A tryptophan on a loop of Pandoravirus guanylate kinase marks one edge of the site considered here, where a 70-residue minibinder meets the enzyme. All structures and binding outcomes below come from computer models, and none has been measured.

Target: MGRLVVLVGPSGSGKSTIAKALGWPFVCGMTTRAPRTGETDGVDYYFVTDDVFEQRVAAGAMAEHTVYPGGRYGVQRSTVDMVIAAEPTAVFVAILNADGADTMRRLIGRDRVRVVYVGAPIETLRARLSVRCWLPDALEKRMRHAIDVETADAYKARCDVCIENLDGGQDDAVAAILADLGWTAA

Starting binder: RPAELLSRLSPEERRELDRLFEKNLGKLRKARDARRGGSEAVPDFSEFGFSDADVMLLFDDYQAFFDPFD

This is the structural model for those sequences.
């Protein structure tokens, strides 16, 4: 049975860039949003319509799924089964919310799942998100959610370790994750 | 392209556009999926001078912004 590292934390904290830098096989989620420029179907996400997503849910094919204002996201059962069937030394990385992380702990086992909170200072999150956001009310809603929910101590307490991804600090953040897992870069 | 379209809007117009996207999320999602083989109409954003194609480009960015898993 393989091992899973789950990255959780607010948007703008750099979860995707840290996941790529860790270099482990990525647990590719399914989403109903359109791909951004540079994103590839089957690599960044499985990009599907709302109807296809609903069909997968109805068929029992989703291990975990959730709704957010812009769409739907989830992880397929077959992807979780791939982690379960892998060699005990294999490591995978996923990006989920705290509820999705708890689901992975139940499906795979708490001794096989490590939940890492990836944070950044509030003003760092704002600066990073503002580059992507052209609608001021949307930005304020995302910042309100980050302040009220995703940076709260109660949210962090659901994680096994908390790390900060400061500007220019990606290598330090990756090193902190590896140190927490007791793994050396090899 | 989305930055170019938005550069022509005042801050007040951007707030109204945000409100209309939020109000019409369900219809916009259906219109996006329908353009891949359906018949759902794009909601009316003509007050901004945007074509249906421009609206859907902007909506793609809007959806991506709210993705909490990036």
């Amino acid at each position: 049975m393989g091992r899973l590292v789950v990255l959780v934390g607010p948007s703008g904290s750099g979860k995707s860039t840290i996941a790529k830098a860790l270099g482990w096989p990525f647990v590719c989620g399914m989403t109903t949003r359109a791909p951004r420029t540079g994103e590839t179907d089957g690599v960044d996400y499985y990009f599907v319509t709302d109807d296809v997503f609903e069909q997968r849910v109805a068929a029992g094919a989703m291990a975990e799924h959730t709704v957010y204002p812009g769409g739907r996201y989830g992880v397929q059962r077959s992807t979780v089964d791939m982690v379960i069937a892998a060699e005990p030394t294999a490591v995978f990385v996923a990006i989920l919310n705290a509820d999705g992380a708890d689901t992975m702990r139940r499906l795979i086992g708490r001794d096989r799942v490590r939940v890492v909170y990836v944070g950044a200072p509030i003003e760092t999150l704002r600066a990073r998100l503002s580059v992507r956001c052209w609608l001021p009310d949307a930005l304020e809603k995302r910042m309100r959610h980050a302040i009220d929910v995703e940076t709260a101590d109660a949210y962090k307490a659901r994680c096994d370790v908390c790390i900060e991804n400061l500007d220019g600090g990606q290598d330090d953040a990756v090193a902190a994750i590896l140190a927490d897992l007791g793994w050396t870069a090899a | 392209r989305p930055a170019e379209l938005l550069s022509r809007l005042s801050p007040e117009e951007r707030r109204e556009l945000d409100r209309l996207f939020e109000k019409n999320l369900g219809k916009l999602r259906k219109a996006r999926d329908a353009r891949r083989g359906g018949s759902e109409a794009v909601p009316d954003f003509s007050e901004f001078g945007f074509s249906d194609a421009d609206v859907m480009l902007l909506f793609d960015d809007y959806q991506a912004f709210f993705d909490p898993f990036d």

That tryptophan is the target's W134, and the starting binder covers it with L6, L17, F21, L58 and D61. The binder's second helix runs past the target's D137, K141 and D50. Its third helix and tail place F65 against the target's L129 and L139, D67 against R33 and Y45, and F69 among Y68, Y73 and I95. Every replacement is made in the binder, and each variant is compared with the best design so far.

R29F+A64V is disfavored by the calculation. In the second helix, F29 gives up a salt bridge with the target's D50 and rests on G70 and G71 instead. In the third, V64 loses the backbone hydrogen bond that alanine makes to the target's R36. Either change could be responsible.

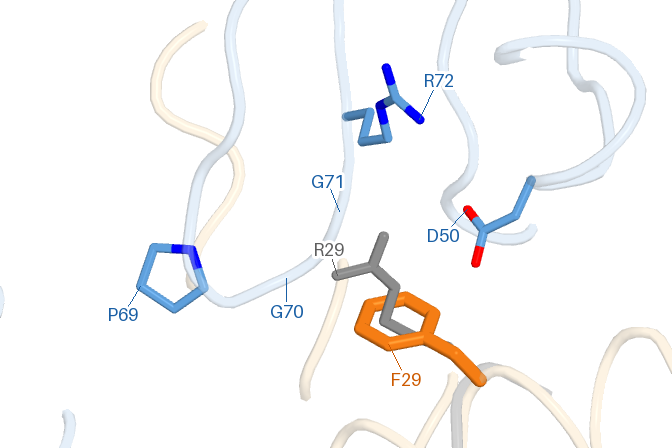
R29F near the target's D50, G70 and G71, with the old side chain in gray, the new one in orange and target residues in blue. These views use one predicted model apiece and draw its polar contacts as dashes; a bond that most other predictions lack is treated as absent in the text.

R29T+L58M leaves computed binding about the same. The short threonine hardly reaches the target's D50, and M58 in the third helix lets go of W134, while the binder's R14 settles against that ring. The salt bridge at position 29 seems dispensable, and the starting design stays in place.

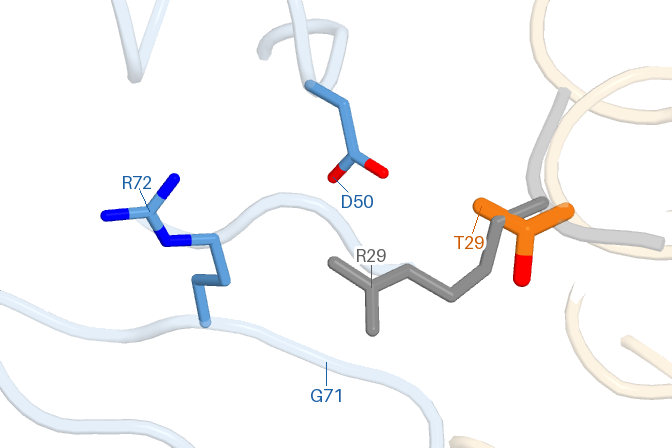
R29T with the target's D50, G71 and R72.

With R14E+P68S, computed binding drops sharply. The model cannot place this variant reliably, so its contacts are unknown. Beforehand, R14 grazes the target's W134 loop from the second helix, and P68 in the tail lies on Y68 with its backbone hydrogen-bonded to K15. A more flexible tail or a new negative charge near the target's D137 might be to blame.

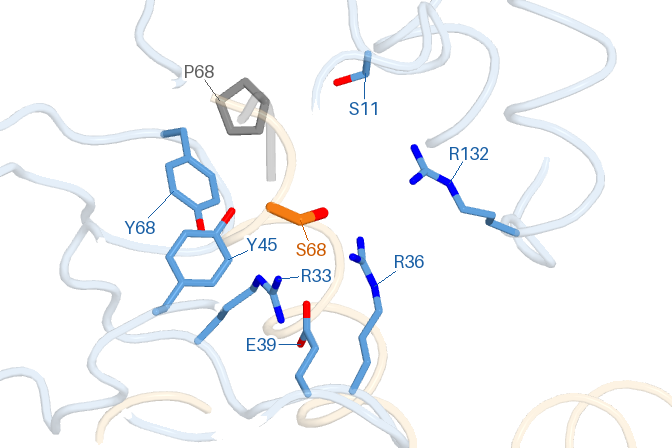
P68S, laid onto the earlier design's pose, near the target's S11, R33 and Y68.

R14K+D18S is predicted to bind more tightly. K14 lies against the target's L135 and P136, which arginine only brushes. S18, also in the second helix, gives up aspartate's hydrogen bonds to the backbone of D137 and A138, but removes a negative charge from beside D137. Relief of that repulsion plausibly helps, as may the closer packing. Both replacements are carried forward.

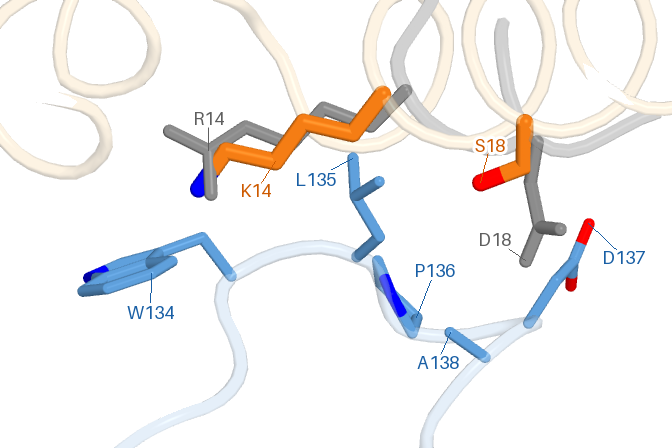
R14K and D18S beside the target's L135, P136, D137 and A138.

The predicted effect of R32Q+A64V is strongly negative. From the second helix, R32 forms a salt bridge with the target's D50, hydrogen-bonds to the T32 backbone and leans on A34; the shorter, neutral glutamine keeps only faint contact. V64 again lacks the backbone bond to the target's R36, so the cost cannot be assigned to one position.

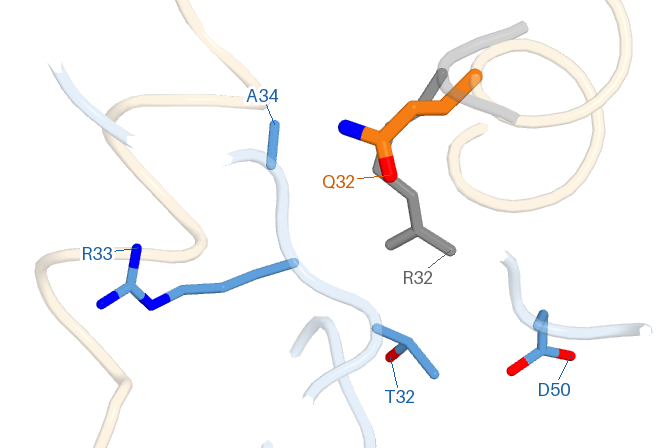
R32Q with the target's T32, A34 and D50.

D33Q+A64R is predicted to bind much more weakly. Q33 removes a like charge from near the target's D50, but also loses the hydrogen bond to its backbone and the contact with T49. R64 keeps the backbone bond to the target's R36 and adds one to P35, yet it brings a large cation next to R33 and R36, which may outweigh the gain.

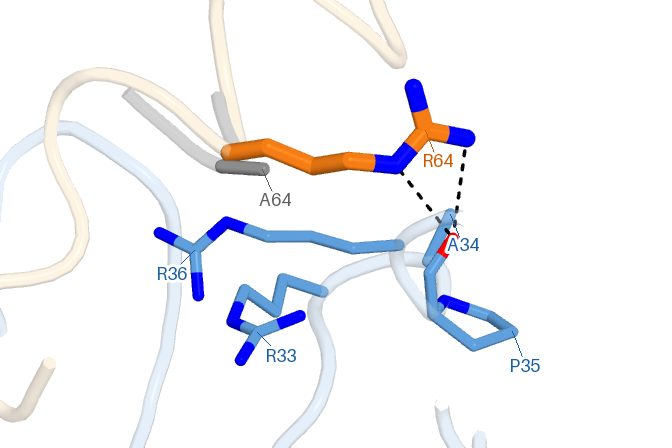
A64R among the target's R33, A34, P35 and R36.

Computed binding goes up with F21L+R29Q. In this design R29 only skims the target's D50 and P69, whereas glutamine's amide finds a hydrogen bond to the T32 backbone. L21, in the same helix, draws back from the target's L135, and the binder's R32 loses its salt bridge with D50. The new hydrogen bond is a plausible source of the gain, and the pair joins the best design so far.

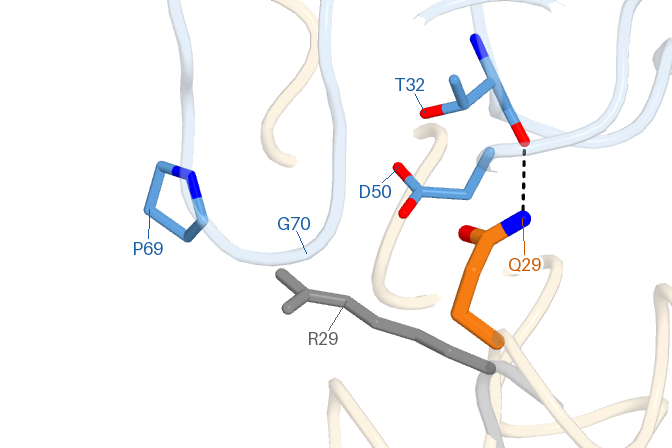
R29Q near the target's T32, D50, P69 and G70.

The calculation strongly disfavors P2V+Y62N. In the first helix, valine loses proline's contact with the target's W134. In the third, Y62 only grazes L135 and A138, and asparagine grazes A138 alone. These modest changes do not explain so large a drop.

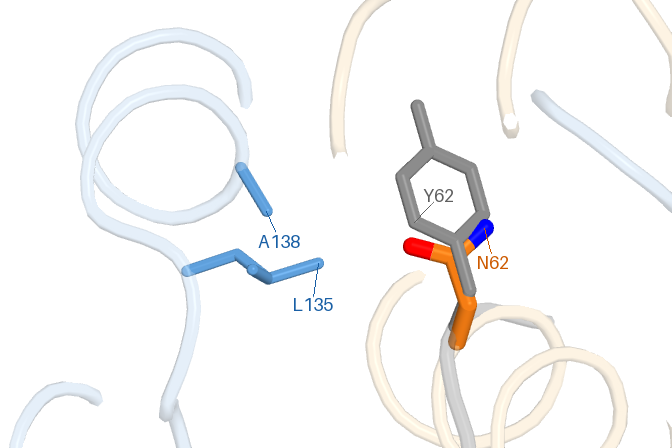
Y62N beside the target's L135 and A138.

P2S+F66M makes no clear difference to computed binding and is not kept. Serine still touches the target's W134. At the end of the third helix, methionine preserves phenylalanine's contacts with the target's P69, A138, K141 and R142 and also reaches Y68. A long, flexible side chain can apparently stand in for the ring.

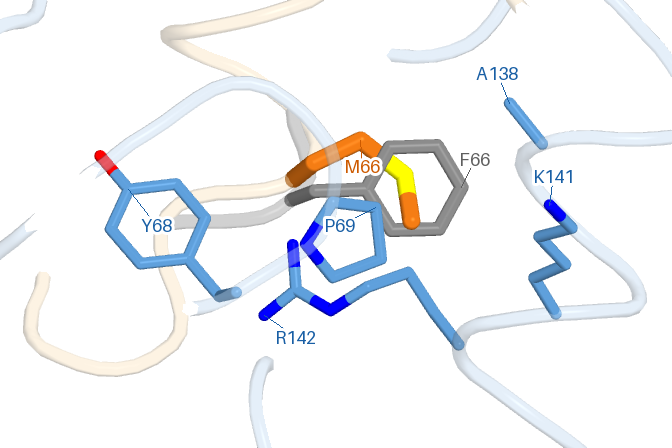
F66M among the target's Y68, P69, A138, K141 and R142.

For K14S+D67E, the predicted effect is negative. Serine is too short to keep lysine's packing on the target's L135 and P136. E67 retains the salt bridge with the target's R33 and the hydrogen bond to Y45, but its tail neighbors suffer: P68 loses its bond to the target's K15, and D70 its salt bridge with R36. The longer acid may nudge the tail out of position.

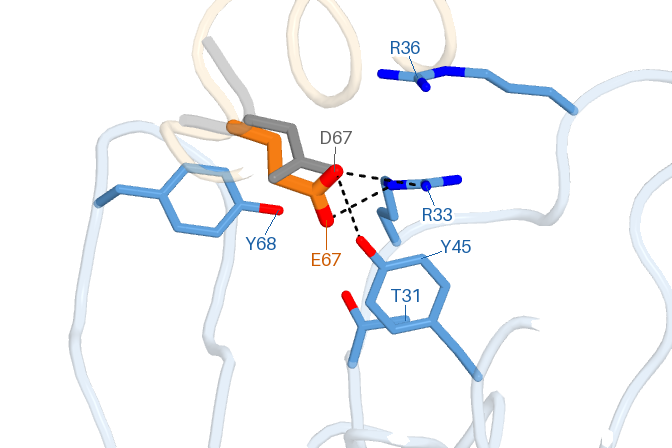
D67E with the target's R33, R36, Y45 and Y68.

Q63K+F66L sends computed binding far down. In the third helix, K63 keeps the hydrogen bond to the target's G70 backbone but leaves R33, perhaps repelled by its charge. L66 makes only glancing contact where phenylalanine fits between the target's P69, A138, K141 and R142. Leucine may lack the reach that methionine has.

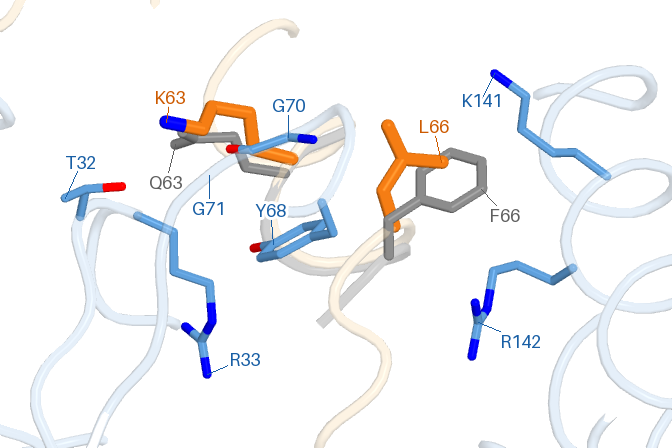
Q63K and F66L near the target's R33, G70, K141 and R142.

K14D+Q63N is heavily disfavored by the calculation. D14 still lies on the target's L135 and P136, and N63 keeps glutamine's contacts while adding a hydrogen bond to the P69 backbone. Farther off, the binder's Q29 loses its bond to T32. The local contacts do not account for the result, though an acid at position 14 again sits near the target's D137.

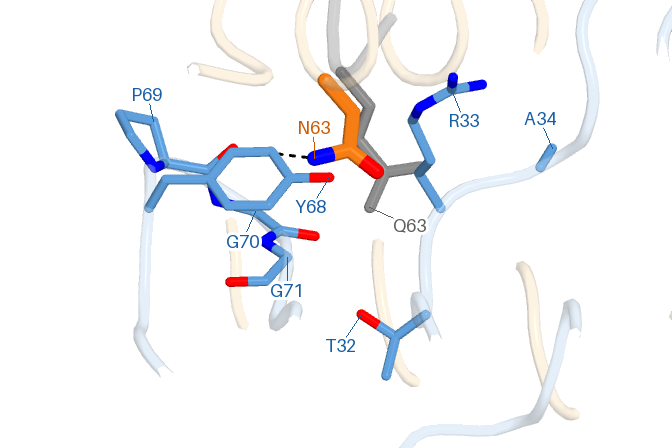
Q63N with the target's R33, P69 and G70.

F66I+D67V is predicted to bind more weakly. Of phenylalanine's partners on the target, isoleucine keeps only A138. Valine still rests on the target's R33 and Y68 but can form neither the salt bridge nor the hydrogen bond to Y45, and the binder's P68 loses its bond to K15. Lost packing and lost polar bonds could both contribute.

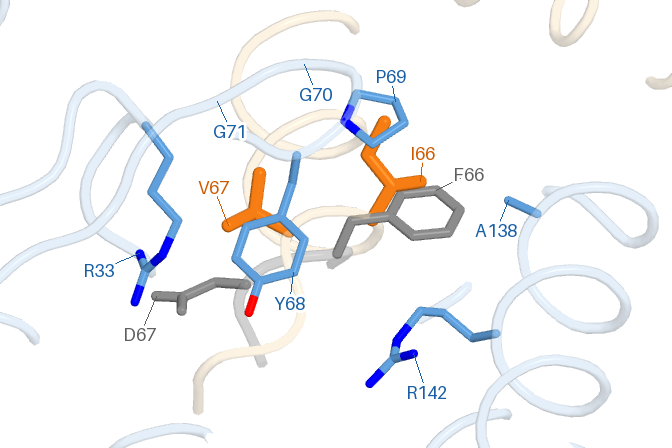
F66I and D67V near the target's R33, Y68, A138 and R142.

The calculation favors L25F+R36P. In the second helix, leucine touches the target's P69 and G70, while phenylalanine lies on G70 alone, where the exposed backbone may suit a flat ring. The binder's loop position 36 has no lasting target contact before or after, so proline might act by stiffening the loop. The binder's D67 also gains packing on Y45 and Y73. Both replacements are kept.

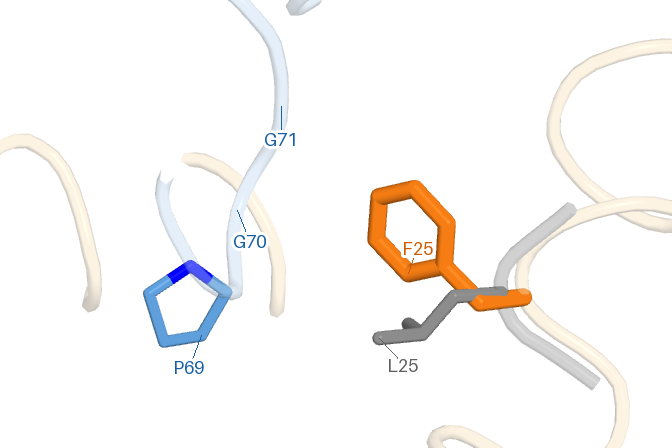
L25F beside the target's P69, G70 and G71.

Computed binding goes down with S7D+E22Y. Position 7, in the first helix, stays clear of the target either way. In the second helix, tyrosine replaces a salt bridge to the target's K141 with a faint touch, and the binder's F66 slips off K141 too. The lost charge pair is the likelier cause.

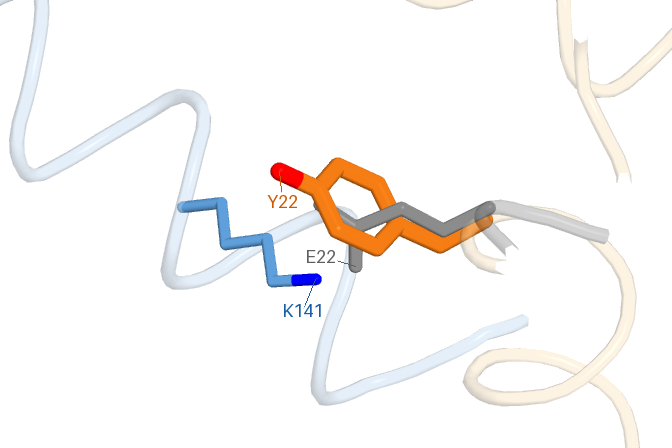
E22Y next to the target's K141.

The best design overall carries R14K+D18S+F21L+L25F+R29Q+R36P. It is predicted to bind far more tightly than the starting binder, and the model is confident in its interface.

Final binder: RPAELLSRLSPEEKRELSRLLEKNFGKLQKARDARPGGSEAVPDFSEFGFSDADVMLLFDDYQAFFDPFD

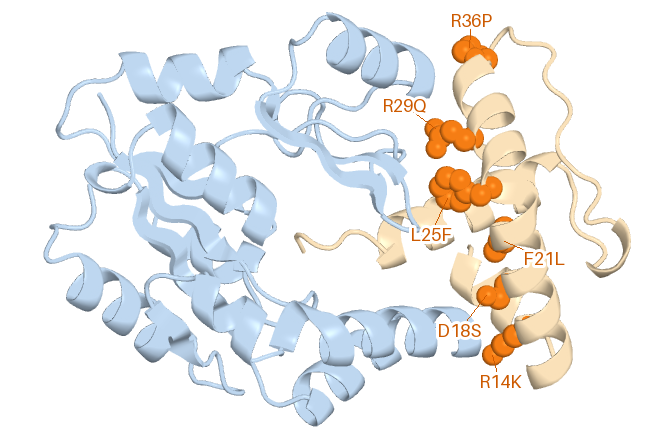
The final complex, with the target in pale blue, the binder in pale orange and side chains that differ from the start as orange spheres.

The predictions favor a binder anchored by its third helix and tail, although paired replacements leave every single-position preference an inference. Binder position 66 suits phenylalanine or methionine, long enough to span the target's P69 and K141. Position 67 suits aspartate, facing the target's R33 and Y45, with Q63, a small A64 and P68 around it. The binder's F65 and F69 fill hydrophobic patches and D70 pairs with the target's R36, though none of these is tested by replacement.

Along the second helix, the favored design has lysine at 14 against the target's L135 and P136, a small neutral residue at 18, glutamate at 22 opposite K141 and a ring at 25 over G70. Q29, R32 and D33 supply hydrogen bonds to the target's backbone at T32 and D50, while the first helix covers W134. The predictions argue against acids near the target's D137, branched aliphatic side chains at binder position 66, larger residues at 64, and new positive charge beside the target's R33 and R36.